Side-chain swaps in a minibinder against a UspA domain

The surface this binder covers has two adjoining parts: a strand near the target's C-terminus, whose backbone is open to pairing, and a largely hydrophobic patch where that strand meets a helix and the N-terminal residues. The target is a UspA domain-containing protein from Chloroflexota, and the sequence shown may be one domain of it.

Target sequence: MLFDKILVILGDSSHDDVLAEEMGDLVRSSRGSLIAIRPKIISRNFPEDASINDLNIQADEQLRNFAKNSKLKEGRRLKLENPQSRDLNSVISSFLIQESPDLLVIPFELIFNKRNQKVLLSQNRIEDILLGNRCSLLIWKHQKNI

Starting minibinder, 67 residues: DIEEDDLFLDYMIVAMPGGRKLDIEVYYSEKKKELKLKVYSDGDDDSEEKKRTVKRVVRFVKKLLKL

All structures and outcomes here are computed, so they are plausible predictions that no measurement has confirmed.

At the start, the binder's first strand lies along the target's, with binder residues Leu9, Tyr11, Ile13 and Ala15 making backbone hydrogen bonds to target residues Gln143, Lys141, Ile139 and Leu137, respectively. The binder's helix lays Phe60 and Leu64 over the neighboring patch. Each step makes one swap in the incumbent, the best design so far.

What happens when Y11A trims a tyrosine in the binder's first strand to alanine? Computed binding goes down sharply. Tyr11 both pairs with the backbone of the target's Lys141 and rests against that residue, whereas the alanine variant cannot be placed on the target with confidence. Alanine can make the same backbone bond, so the loss probably traces to the side chain. The starting design remains the incumbent.

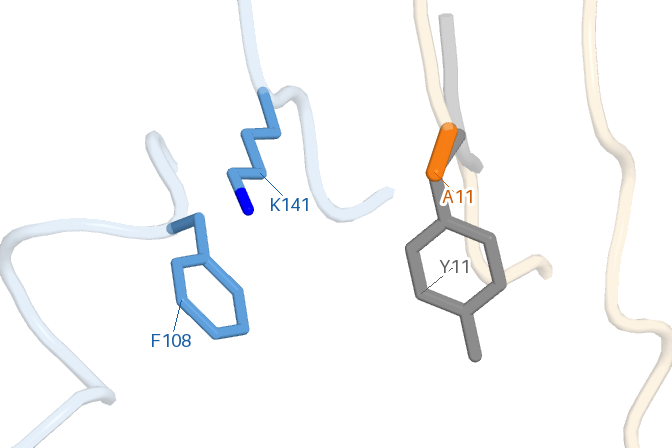
Y11A beside the target's Phe108 and Lys141, with the old side chain in gray, the new one in orange and target residues in blue. These views use one predicted model apiece and draw its polar contacts as dashes; the discussion ignores those that don't recur across predictions.

How does the binder's helix respond to R56M? The swap is predicted to weaken binding greatly and is dropped. Arg56 only grazes the target's Leu2, yet with methionine no reliable binding position emerges. So faint a contact does not explain the result, though the lost positive charge may matter.

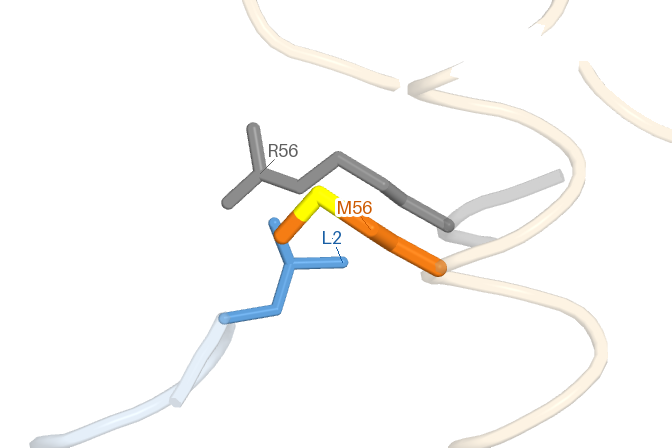
R56M beside the target's Leu2.

What about F60W, a larger aromatic ring one turn along the helix? It is expected to enhance affinity. Phe60 sits among the target's Leu2, Phe3, Leu26 and Leu103, and tryptophan keeps all of these while also reaching the target's Leu138. The broader ring probably fills this hydrophobic patch more completely. The Trp60 design becomes the incumbent.

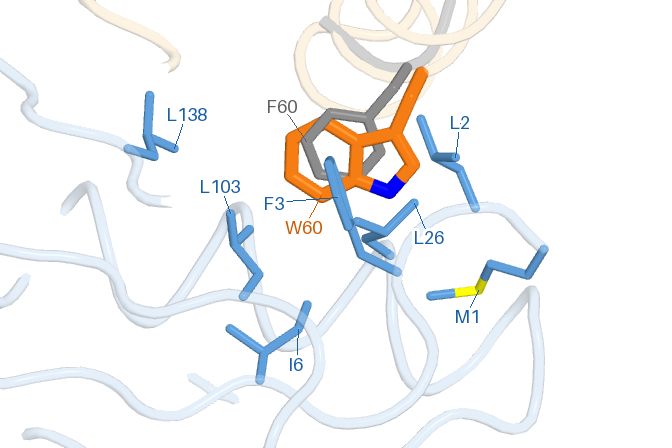
F60W among the target's Leu2, Phe3, Leu26, Leu103 and Leu138.

And Y11F, which keeps the tyrosine's ring and removes its hydroxyl? This variant scores far below the incumbent and is set aside. In the incumbent, Tyr11 makes a backbone hydrogen bond with the target's Lys141; with phenylalanine, the binder's placement becomes uncertain. Alanine and phenylalanine both lack the hydroxyl, which suggests that it matters, although the contacts do not show why.

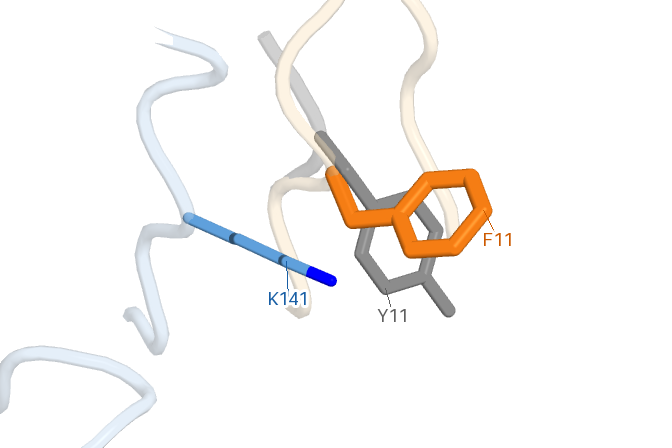
Y11F near the target's Lys141, with the variant laid onto the earlier design's pose.

What does M12F do at the next position in the strand? It is expected to hurt considerably, so methionine stays. Met12 lies against the target's Leu138 and Trp140, while the phenylalanine variant finds no dependable fit. Both side chains are hydrophobic, but a flexible methionine may settle into a space that a rigid ring cannot.

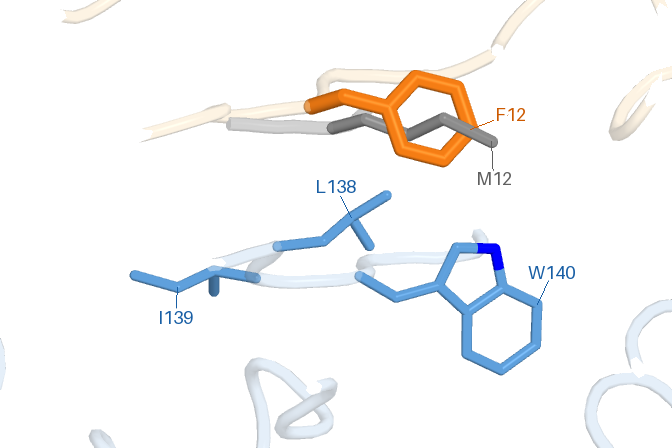
M12F beside the target's Leu138, Ile139 and Trp140.

How does L64W fare, near the end of the binder's helix? Computed binding stays about level. Leu64 contacts the target's Glu22, Met23, Leu26 and Trp140. Tryptophan gives up Leu26, adds the target's Leu19 and Leu138, and hydrogen bonds to Glu22. Elsewhere, the binder's Val14 gains contact with Leu138, but its Asp10 loses hold of Trp140 and comes close to the similarly charged Glu22. Gains and losses may cancel, and Leu64 is retained.

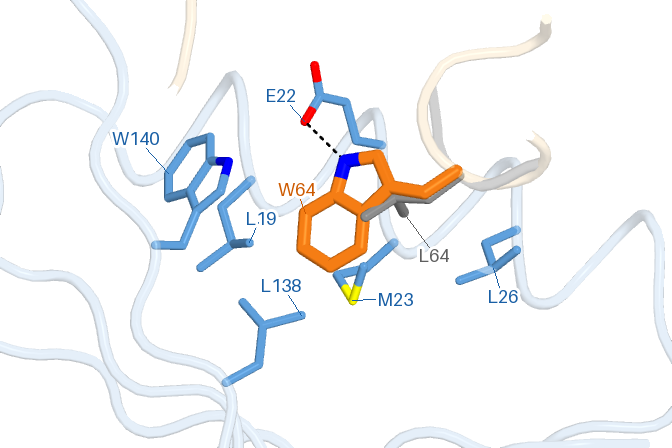
L64W among the target's Leu19, Glu22, Met23, Leu26, Leu138 and Trp140.

What if R56K exchanges one positive side chain for another? Predicted affinity is essentially unchanged, and arginine stays. Arg56 now rests against the target's Leu2, which lysine only brushes. Set beside the methionine result, this suggests that charge or polarity counts for more here than close packing.

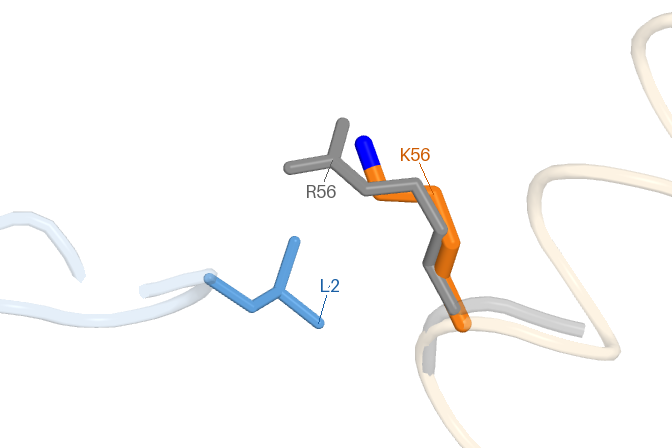
R56K beside the target's Leu2.

What follows from A15G, the removal of a methyl group from the first strand? The swap is expected to reduce affinity steeply and is discarded. Ala15 pairs with the backbone of the target's Leu137, but the glycine variant has no trustworthy bound arrangement. Glycine allows the backbone much more freedom, which may loosen this end of the paired strand.

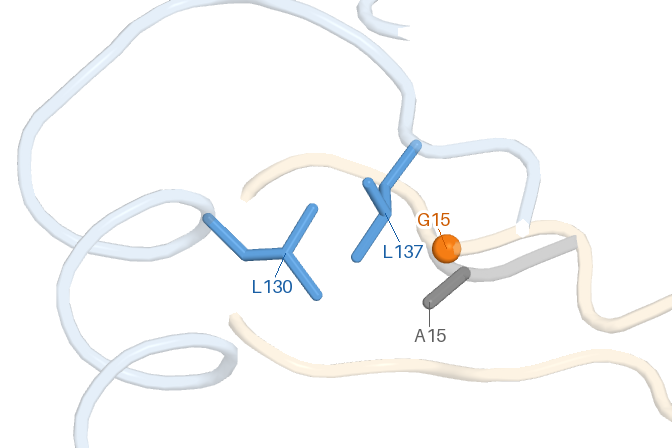
A15G near the target's Leu130 and Leu137.

Where does L65V leave the design? It scores below the incumbent, which keeps its leucine. Both side chains make only glancing contact with the target's Glu22, so the interface offers no clear explanation. Valine branches next to the backbone and generally suits helices less well than leucine, which could be the cost.

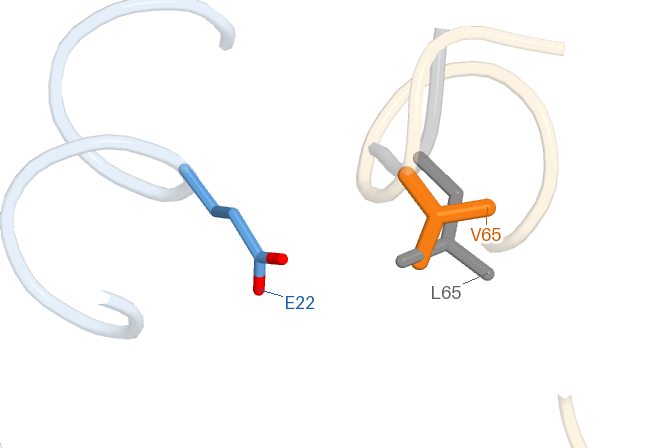
L65V beside the target's Glu22.

What comes of D10M, which replaces a charged strand residue with a hydrophobic one? Computed binding goes up by a large margin. Asp10 touches and hydrogen bonds to the target's Trp140 and His142; methionine instead lies against the target's Leu138, and the binder shifts. The binder's Tyr11 moves its backbone pairing from the target's Lys141 to Ile139 and also rests against that residue. The binder's Leu9 gains packing with the target's Gln143 but loses their backbone-to-backbone bond, and its Phe8 leaves Gln143.

A plausible reading is that methionine suits this hydrophobic surface better than a carboxylate and lets the strands align more favorably, though the new contact and the shift cannot be weighed separately. Met10 joins Trp60 in the incumbent.

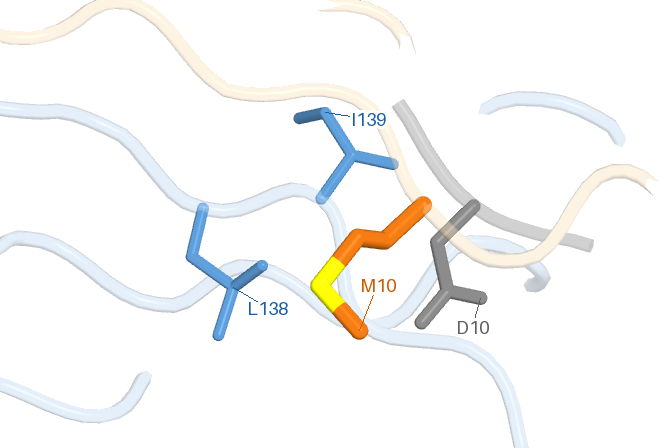
D10M beside the target's Leu138 and Ile139, with the old binder laid onto the new pose.

In this shifted arrangement, what does A15P do? It is expected neither to help nor to hurt appreciably. Ala15 now makes a backbone hydrogen bond to the target's Ser136. Proline trades that for packing against the target's Leu131, Arg134, Cys135 and Ser136, while the binder's Leu9 gains backbone pairing with the target's His142. The position may tolerate rigidity better than flexibility, although glycine was tried before the shift. Alanine stays.

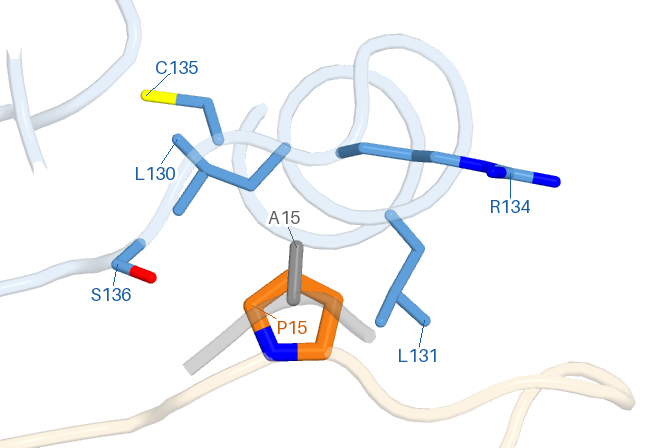
A15P among the target's Leu130, Leu131, Arg134, Cys135 and Ser136.

Does E30Q, which neutralizes a charge in a binder loop, change anything? The variant scores about even with the incumbent and is not adopted. Either side chain only skims the target's Asn145, so this charge seems to matter little. The binder's Tyr11 picks up contact with the target's Gln123 and a hydrogen bond to its Glu127, without evident benefit.

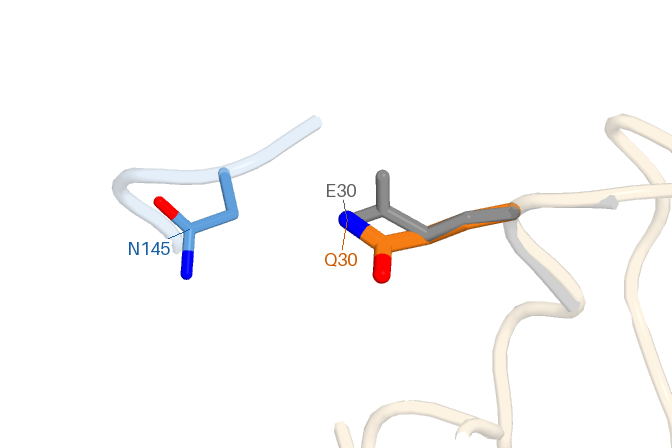
E30Q beside the target's Asn145.

How about L9F, an aromatic ring early in the first strand? Predicted binding holds steady, and leucine remains. Both residues lie against the target's Gln143 and Ile146 and make a backbone hydrogen bond to Gln143, so the ring appears to do the same job. A new salt bridge from the binder's Lys21 to the target's Glu127 brings no clear advantage.

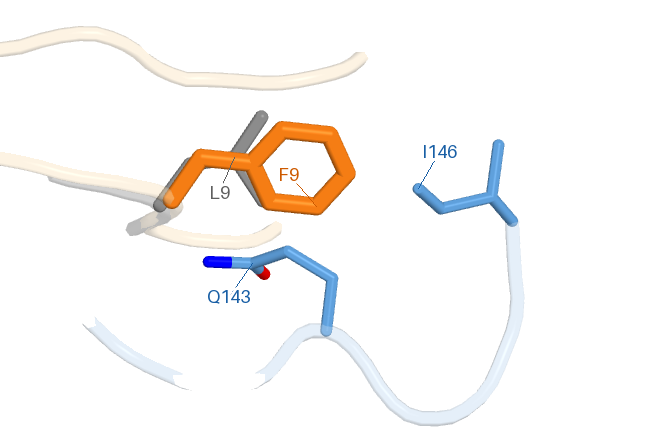
L9F beside the target's Gln143 and Ile146.

What is the effect of L64F in the helix? Expected affinity hardly moves. In the incumbent, Leu64 leans only on the target's Glu22, whereas phenylalanine also reaches its Leu19, Met23 and Trp140. As with tryptophan here, touching more of the target does not produce a better design, and Leu64 is kept.

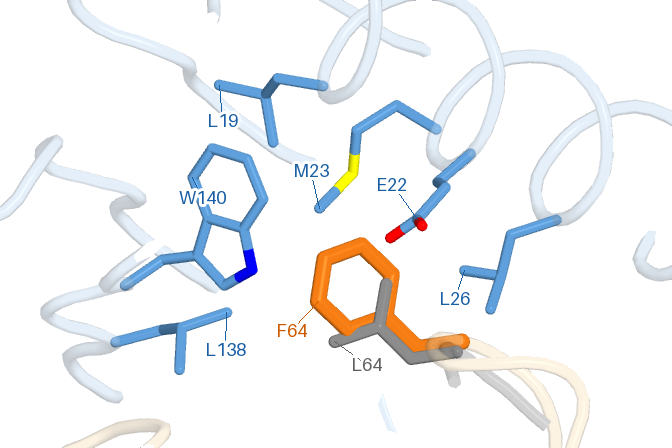
L64F among the target's Leu19, Glu22, Met23, Leu26, Leu138 and Trp140.

What if I13V shortens a strand side chain by one carbon? Computed binding is much the same, and isoleucine stays. Both residues pair with the backbone of the target's Leu137 and nestle against it. Valine shares isoleucine's branched, strand-friendly shape, which probably explains the tolerance, even though the binder's Leu67 loses contact with the target's Ile146.

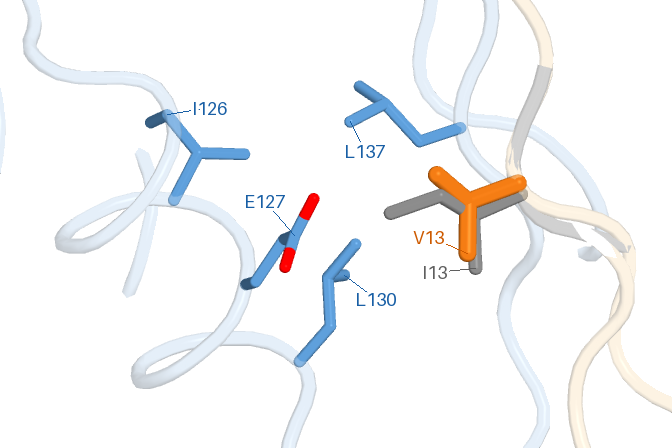
I13V near the target's Ile126, Glu127, Leu130 and Leu137.

How does the start of that strand take L7P? The variant scores on a par with the incumbent and is not carried forward. Leu7 has just a marginal contact with the target's Gln143, and proline has no lasting contact at all. Proline often disrupts strands, but this position apparently lies outside the stretch that pairs with the target.

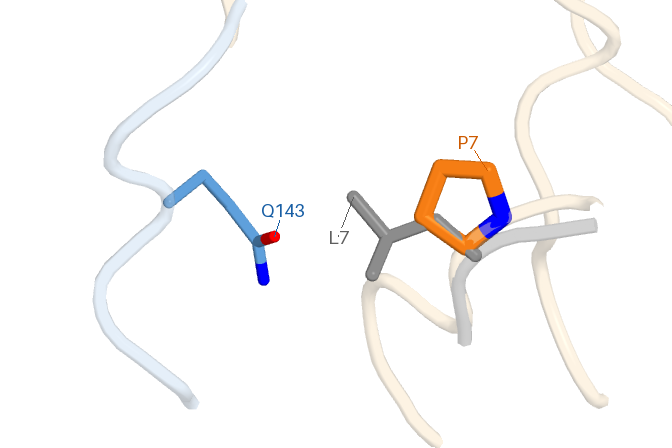
L7P near the target's Gln143.

What does R56K do now that Met10 is in place? Again, little change in affinity is predicted. This time arginine and lysine both sit against the target's Leu2, consistent with either long, positive side chain serving here. The incumbent keeps Arg56.

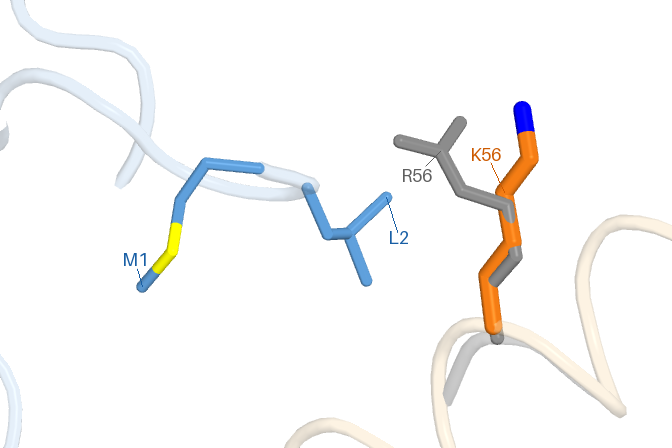
R56K beside the target's Met1 and Leu2.

And P17D, which puts a negative charge in the loop after the first strand? This step leaves computed binding about where it was, so proline stays. Pro17 scarcely meets the target's Arg134, while aspartate forms a salt bridge with it. Such pairs at the rim of an interface compete with water, which may be why this one adds so little.

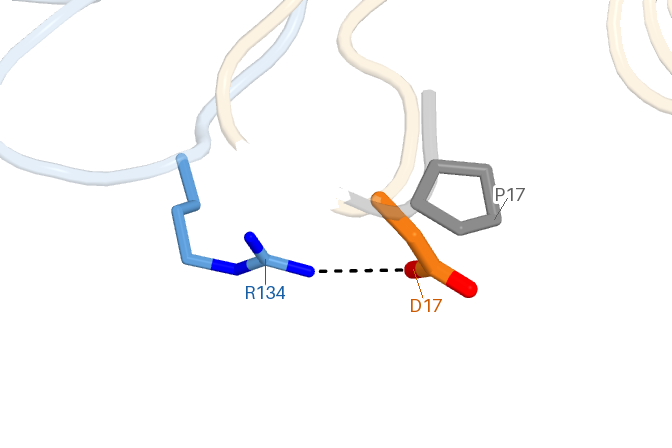
P17D beside the target's Arg134.

The best design overall carries F60W and D10M. It scores far above the starting design, and its interface is predicted with confidence.

Final sequence: DIEEDDLFLMYMIVAMPGGRKLDIEVYYSEKKKELKLKVYSDGDDDSEEKKRTVKRVVRWVKKLLKL

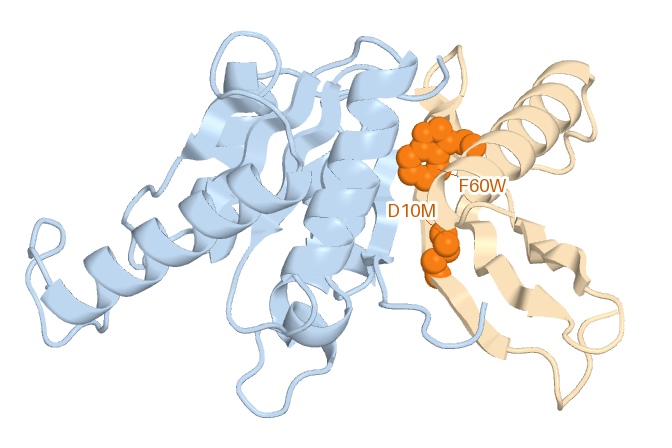
The whole final complex, with the target in pale blue, the binder in pale orange and the side chains changed by D10M and F60W as orange spheres.

What, then, does this target want from a binder? The predictions favor a strand that pairs with its own, with the binder's Tyr11 and Ile13 bonded to the backbones of the target's Ile139 and Leu137, flanked by hydrogen bonds from the binder's Leu9 and Ala15. They also favor hydrophobic cover for the target's Leu138, supplied by methionine at binder position 10 and by tryptophan at 60, which spans the target's Leu2, Phe3, Leu26 and Leu103 as well. Around this core, the binder's Met12 meets the target's Phe3, Lys63 hydrogen bonds to the target's Ser29, and Lys66 forms a salt bridge with the target's Asp25, though neither lysine was varied.

On the evidence of steps taken before the binder shifted, the predictions favor keeping tyrosine at 11, flexible methionine at 12 and a positive side chain at 56, and avoiding glycine at 15 and valine at 65. Binder positions 7, 9, 13, 17, 30 and 64 accept the swaps tried without clear gain. Larger rings at 9 or 64 and an extra salt bridge at the rim leave predicted affinity about the same; the computed gains come from fitting hydrophobic side chains to the patch around the target's Leu138.